Shaping a nanobody against a CinA family protein

How can a nanobody grip a surface where small polar side chains and exposed backbone lie among hydrophobic patches and charged residues? That is the problem posed by this site of helices and loops on a CinA family protein from Pantoea. All structures and binding outcomes here are predicted, and none is measured.

Target: MAKSLDQTAEQLGNILLSSGLHLATAESCTAGLISMTLAAVENSGDFYTSGFVTYSENAKIRLLGVRPDTLKQHTAVSEQTAREMVQGACARSGEPVGLSITGYAGPDGGEDGTPAGTIWFGWVLPDGRDEAECHQFSGDPKSVMEQGTQFALEGLIKRLQRADR

Starting nanobody: AVQLQASGGGFVQPGGSLRLSCAASGFTFRIYIMNWFRQAPGKEREFVSEIKGVGGSTYYADSVKGRFTISRDNSKNTVYLQMNSLRAEDTATYYCAKHNGARRRRGNEYYWGQGTQVTVSS

In silico complex, binder last:
């Protein structure tokens, strides 16, 4: 079945270490769960350098440089915000690889009707590209946070191991 | 499973050149650091050269710097070692290697290929 969070984080760590790459993260709704999951991996400091937990819109602006217009036009839970969060994490940290997560863990969704469990993910890849995905998870807030953490880590693994065109 | 096949070794006179190749399979080659090591009889295996996947940065042991050039072709999943101005002390079995993400405390930091013999003698 699915790998545990610990197993997934270990796999990602092995990839980053054997590639000489370092990772920075930007979290909102997961409140540091991604950072904690990564930090539990043996020698995590060799591949994981910084995590930004930007719970408020102001924190996203001030710490990650997310544009106020993006938040106004698209909200904190949007493709545009996820991309700017991960770009900001990489810019602030100087790291070539990043991931970001922003969403509604619940019990409430967005005021615009976006359902609880909706999470946007952002990734910055070593070649400078960024990518984003949206996914909707079921379950209580804690379960949504865990599923989101797993999806973010697996999504980065998949992208790092993707064959070139 | 990770597989690394080194080839291109042979007998060469001092001052000559050889080009080693290492074909890789079982992993997504383009992002991983690749290494060359060598081992002469009765000696410990020693670092020769390293090339990063991303950015392509290269590093060399002092004993080979300026004479050896590591390169890679990600489209062929192959790393190369161009060896010029060869000397008798370059005689060794040459191995390509992939770092496995493990720590030195475990003693098994690399996946190793089969070696290829380089003999430099008049």
């Amino acid at each position: 079945m699915a790998k545990s969070l610990d197993q997934t984080a270990e796999q990602l760590g092995n990839i980053l270490l054997s590639s000489g790459l370092h990772l920075a993260t930007a979290e909102s709704c997961t409140a540091g769960l991604i950072s904690m999951t990564l930090a539990a991996v043996e020698n995590s400091g060799d591949f994981y350098t910084s995590g930004f937990v930007t719970y408020s819109e102001n924190a996203k602006i001030r710490l990650l440089g997310v544009r106020p217009d993006t938040l106004k036009q698209h909200t904190a839970v949007s493709e545009q915000t996820a991309r700017e969060m991960v770009q900001g994490a990489c810019a602030r940290s100087g790291e070539p690889v990043g991931l970001s997560i922003t969403g509604y863990a619940g019990p409430d969704g967005g005021e615009d009707g976006t359902p609880a469990g909706t999470i946007w993910f952002g990734w910055v890849l070593p070649d400078g590209r960024d990518e984003a995905e949206c996914h909707q998870f079921s379950g209580d807030p804690k379960s949504v946070m865990e599923q989101g953490t797993q999806f973010a880590l697996e999504g980065l693994i998949k992208r790092l191991q993707r064959a070139d065109r | 499973a990770v597989q690394l096949q080194a080839s291109g070794g042979g007998f060469v006179q001092p001052g000559g050149s050889l080009r080693l190749s290492c074909a890789a399979s079982g992993f997504t080659f383009r992002i991983y650091i690749m290494n060359w090591f060598r081992q002469a009889p009765g000696k410990e295996r020693e670092f020769v050269s390293e090339i990063k996947g991303v950015g392509g940065s290269t590093y060399y042991a002092d004993s080979v710097k300026g004479r050896f050039t590591i390169s890679r072709d990600n489209s062929k999943n192959t790393v190369y070692l161009q060896m010029n101005s060869l000397r008798a002390e370059d005689t060794a079995t040459y191995y390509c290697a992939k770092h496995n993400g493990a720590r030195r405390r475990r003693g098994n930091e690399y996946y190793w290929g089969q070696g290829t013999q380089v003999t430099v003698s008049s």

Numbering is sequential along each chain rather than by an antibody scheme, and substitutions are always in the binder. Initially, CDR1 lies against target I15, S18 to G20 and L160 to R162. CDR2 meets target L21 and P126, while CDR3 reaches S18, E42 and N43.

What follows from H to A at position 99 and R to A at position 103, both in CDR3?

Result: The pair is expected to enhance affinity. A99 still packs on target S18, A103 gives up the arginine's contacts with target E42 and N43, and binder A102 gains a backbone hydrogen bond to target N14. Smaller side chains may let the loop settle, though neither substitution is tested alone. Both are carried forward.

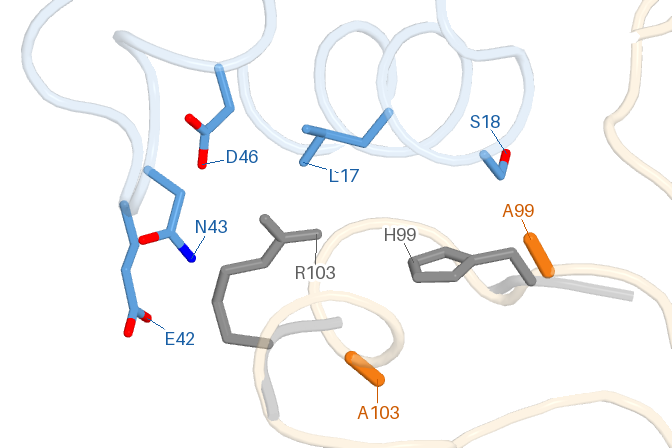
H to A at 99 and R to A at 103, with old side chains gray, new ones orange and target residues, including S18, E42 and N43, blue. The close-ups each come from a single predicted structure, whose polar contacts are dashed; a bond that most other predictions lack is treated as absent in the text.

How do R to Y at position 30 in CDR1 and N to P at position 100 in CDR3 compare with the best design so far?

Result: They are expected to reduce affinity sharply, and no reliable pose emerges. Beforehand, R30 hydrogen-bonds to the backbone of target R162 and rests against D164, while N100 grazes target S18. Losing arginine's hydrogen-bond donors or stiffening CDR3 could be responsible.

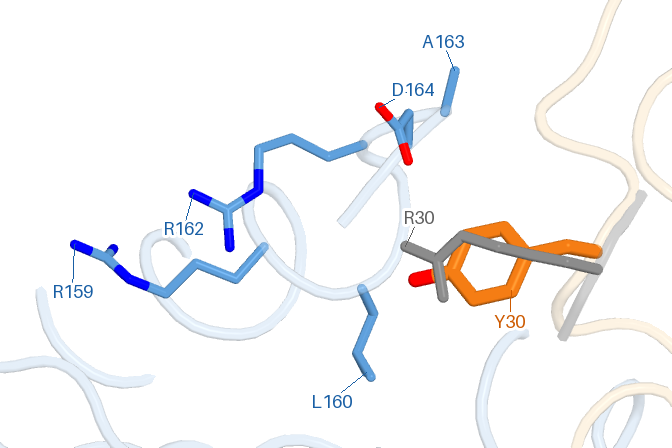
R to Y at 30, near target L160, R162 and D164.

What about R to K at position 106 in CDR3?

Result: Expected affinity is essentially unchanged, and the substitution is not kept. R106 starts out salt-bridged to target E42, but has no stable contact in the best design so far. Lysine, also positive, makes none either.

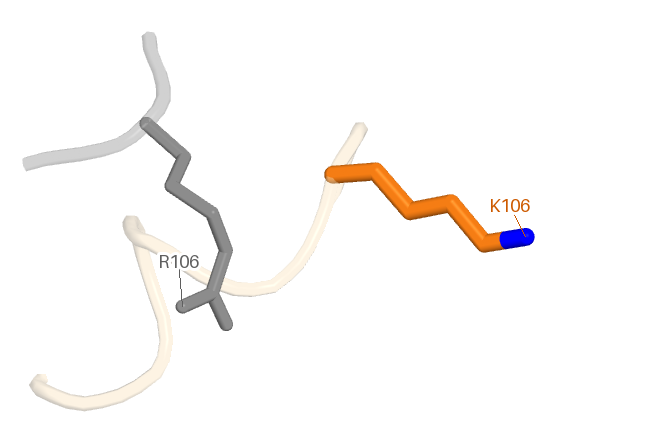
R to K at 106, with no target residue close enough to be drawn.

What does I to N at position 33 do in CDR1?

Result: A large reduction in affinity is expected, with no dependable pose. I33 packs on target S18 and S19 and shares a backbone-to-backbone hydrogen bond with S18. Asparagine has the same backbone groups, so the branched, nonpolar side chain probably supports this pairing.

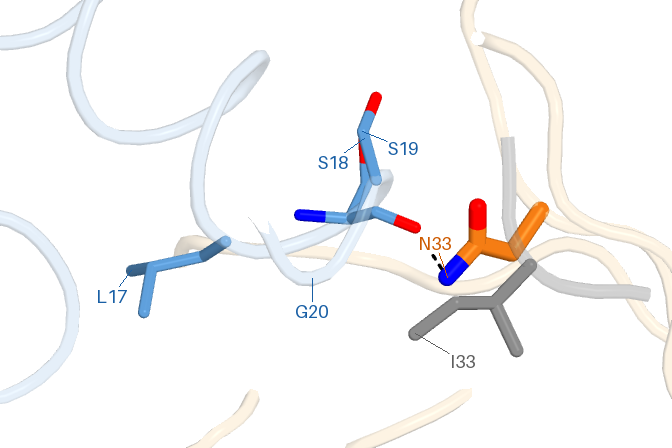
I to N at 33, beside target S18, S19 and G20.

How does a mutant with R to L at position 30 and I to H at position 33 fare?

Result: Predicted affinity falls steeply, and the binder cannot be placed with confidence. Leucine cannot reproduce arginine's hydrogen bond to target R162, and histidine's ring may fit poorly against target S18 and S19.

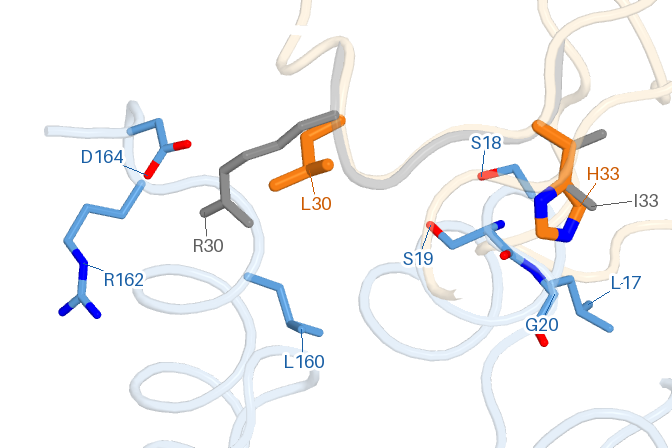
R to L at 30 and I to H at 33, near target S18, S19, R162 and D164.

What happens with I to M at position 33 and, in CDR3, R to F at position 105?

Result: This combination is expected to reduce affinity. M33 preserves isoleucine's contacts, but F105 forfeits a salt bridge to target D46, and binder A102 loses its bond to target N14. That points toward CDR3 without clearing methionine.

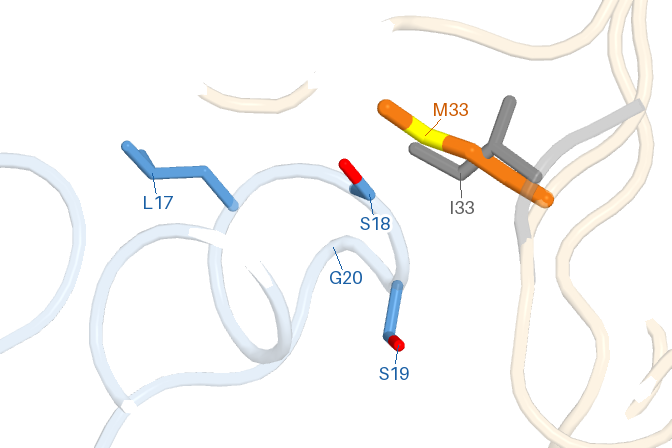
I to M at 33, beside target S18 and S19.

What is the effect of I to T at position 31 in CDR1?

Result: It is expected to reduce affinity greatly, leaving the pose uncertain. I31 packs against target L160 and makes a backbone hydrogen bond to target S19. Smaller, more polar threonine probably covers the leucine less well.

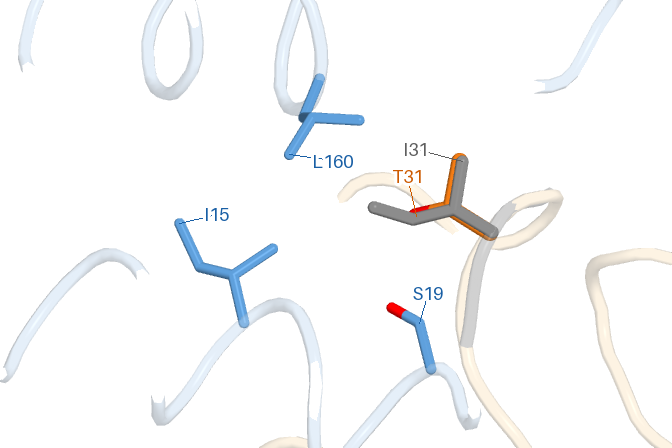
I to T at 31, near target I15, S19 and L160.

What comes of R to P at position 30 together with V to P at position 54 in CDR2?

Result: Much lower affinity is expected, and no convincing pose remains. Proline cannot supply R30's bond to target R162, and its rigid ring may disturb the loop where V54 meets target L21 and P126.

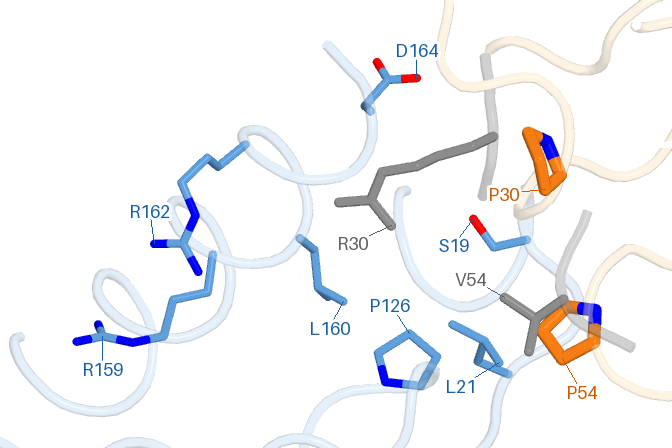
R to P at 30 and V to P at 54, near target L21, P126 and R162.

How about Y to F at position 32 in CDR1 and K to N at position 52 in CDR2?

Result: Together they are expected to reduce affinity severely, with no settled pose. Y32 lies against target I15 and S18, whereas K52 only brushes target G20. The mutant loses a hydroxyl and a charge, but these contacts do not explain so large an effect.

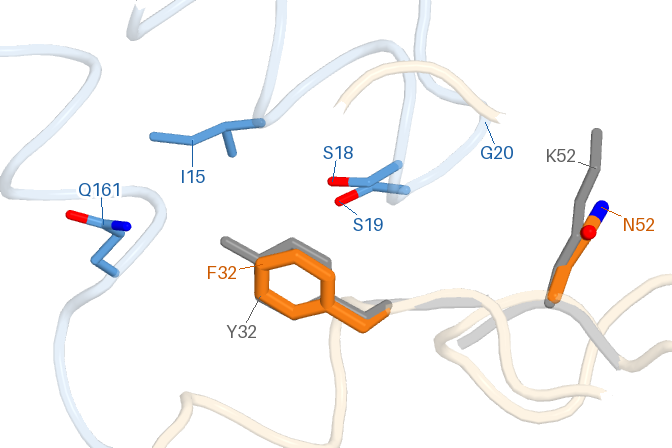
Y to F at 32 and K to N at 52, near target I15, S18 and G20.

What does R to L at position 30 do alone?

Result: Expected affinity drops sharply, and the pose becomes unreliable. Leucine offers neither a side-chain donor for the backbone of target R162 nor a positive charge near D164, suggesting that hydrophobic bulk is insufficient here.

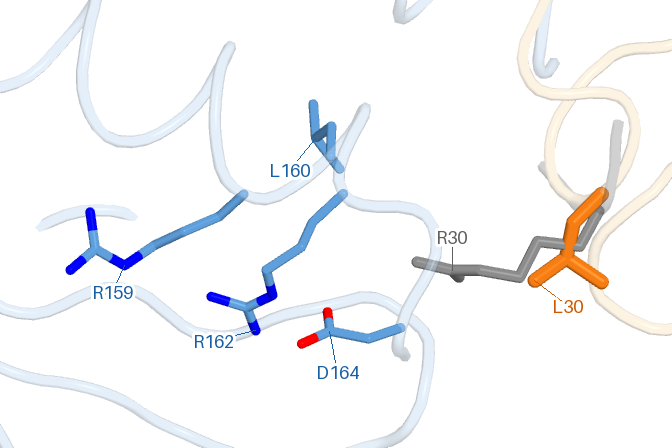
R to L at 30, near target R162 and D164.

How does the design respond to K to T at position 52 and V to Q at position 54?

Result: The substitutions are expected to reduce affinity greatly, and no clear pose is found. Polar glutamine may suit target L21 and P126 less than valine does, though replacing K52 beside target G20 could also matter.

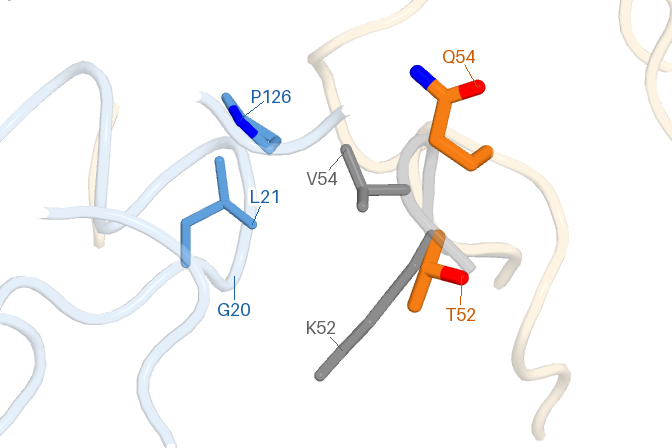
K to T at 52 and V to Q at 54, near target G20, L21 and P126.

And V to Y at position 54?

Result: Reduced affinity is expected. Tyrosine keeps the packing on target L21 and P126 and reaches D127, while binder Y32 gains contact with target S19. The added contacts do not explain the loss; perhaps compact valine simply fits better.

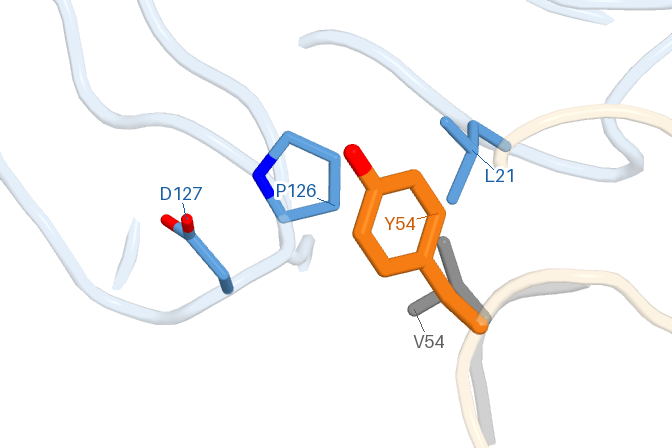
V to Y at 54, near target L21, P126 and D127.

What does A to F at position 102 bring to CDR3?

Result: Affinity is expected to stay about level, so alanine remains. Phenylalanine packs against target E10 and N14, and the backbone hydrogen bond to N14 passes from binder A102 to G101. The loop appears to accommodate the ring without net benefit.

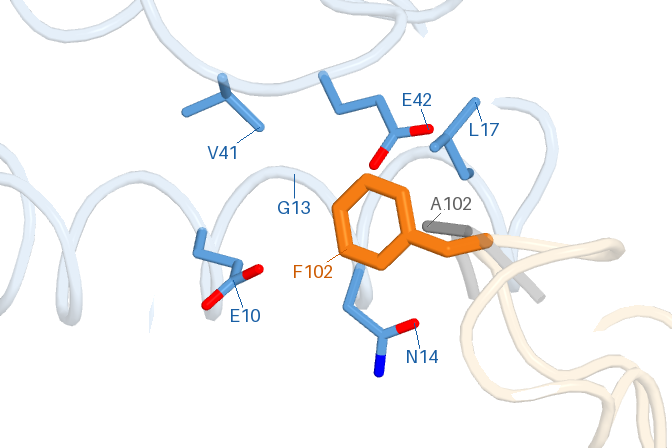
A to F at 102, near target E10, N14 and L17.

What if R to Y at position 30 accompanies A to G at position 102?

Result: This pairing is expected to reduce affinity. Y30 only skims target L160, R162 and D164, losing arginine's hydrogen bond, while G102 keeps the backbone bond to target N14. Position 30 is the likelier cause, although glycine may also loosen CDR3.

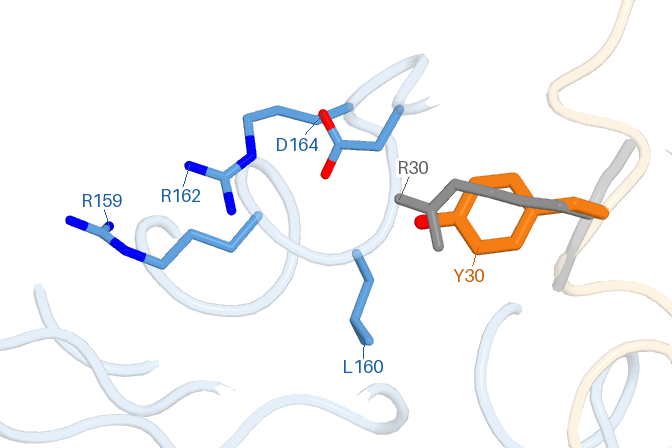
R to Y at 30, near target R159, L160, R162 and D164.

What follows from I to H at position 31 and I to E at position 33?

Result: A steep loss of affinity is predicted, with no trustworthy pose. Polar side chains replace the isoleucines that cover target L160, S18 and S19, and glutamate may pay a further price for burying its charge.

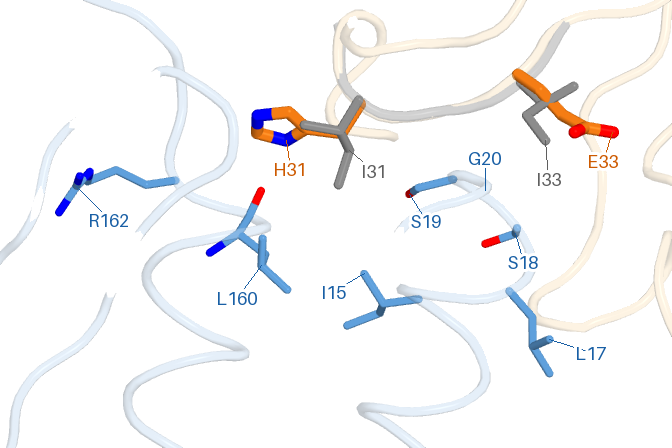
I to H at 31 and I to E at 33, near target S18, S19 and L160.

How does G to L at position 101 in CDR3 fare?

Result: It is expected to enhance affinity and is carried forward. Glycine scarcely reaches target N14, L17 and S18, whereas leucine packs on L17 and S18 and makes a backbone hydrogen bond to S18. This apparently outweighs the lost contacts of binder Y32 with target I15 and binder A102 with target N14.

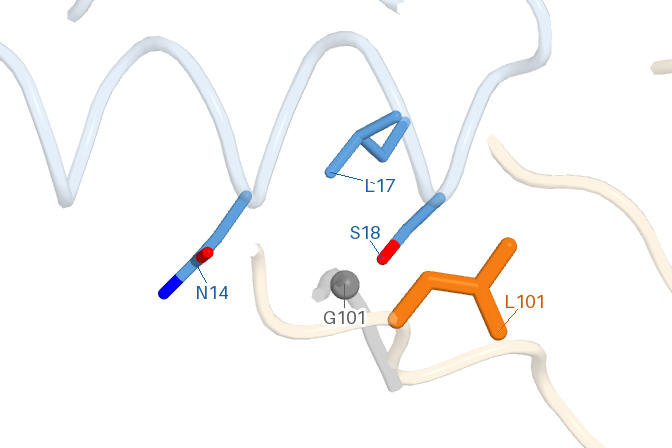
G to L at 101, near target N14, L17 and S18.

What happens with R to Q at position 30 and N to L at position 100?

Result: They are expected to reduce affinity sharply, leaving the pose unresolved. In the best design so far, R30 bonds to the backbone of target R162 and salt-bridges to D164, despite the target's positive R129 nearby. Neutral glutamine cannot form that bridge. N100 only grazes target S18, but its replacement may contribute.

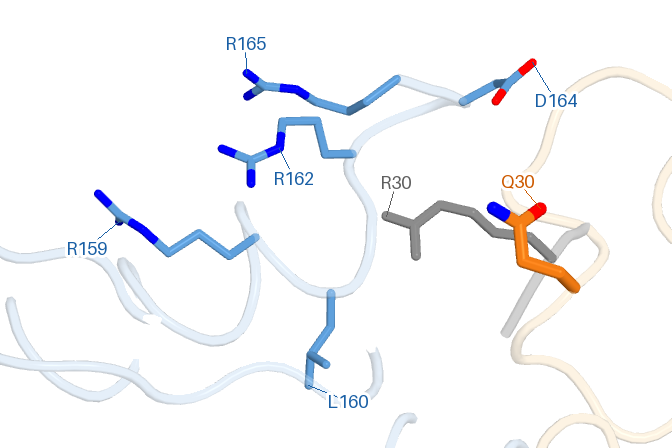
R to Q at 30, near target R162, D164 and R165.

The best design overall carries H to A at position 99, G to L at position 101 and R to A at position 103. Together these are expected to enhance affinity greatly over the start, with moderate confidence in the modelled interface.

Final nanobody: AVQLQASGGGFVQPGGSLRLSCAASGFTFRIYIMNWFRQAPGKEREFVSEIKGVGGSTYYADSVKGRFTISRDNSKNTVYLQMNSLRAEDTATYYCAKANLAARRRGNEYYWGQGTQVTVSS

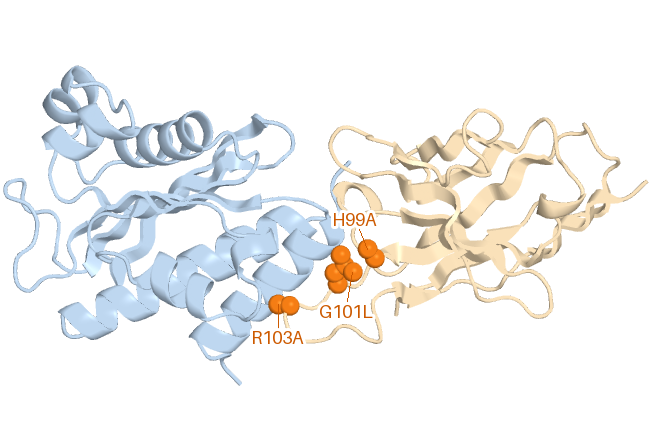
The final complex, with the target pale blue, the binder pale orange and side chains that differ from the start as orange spheres.

Against this target, the predictions favor a CDR1 with arginine at 30 for target R162 and D164, and isoleucines at 31 and 33 for target L160, S18 and S19. Binder T28 and Y32 add contacts with target Q161 and S18, respectively. In CDR2, compact, nonpolar valine at 54 suits target L21 and P126.

In CDR3, they favor alanines at 99 and 103, tested only together, and leucine at 101 against target L17 and S18. In the final model, binder A103 makes backbone hydrogen bonds to target N14 and N43, and binder R104 salt-bridges to target E10. The predictions argue against uncharged residues at 30, polar ones at 31 or 33, and a bulky ring at 54, even when it adds contacts.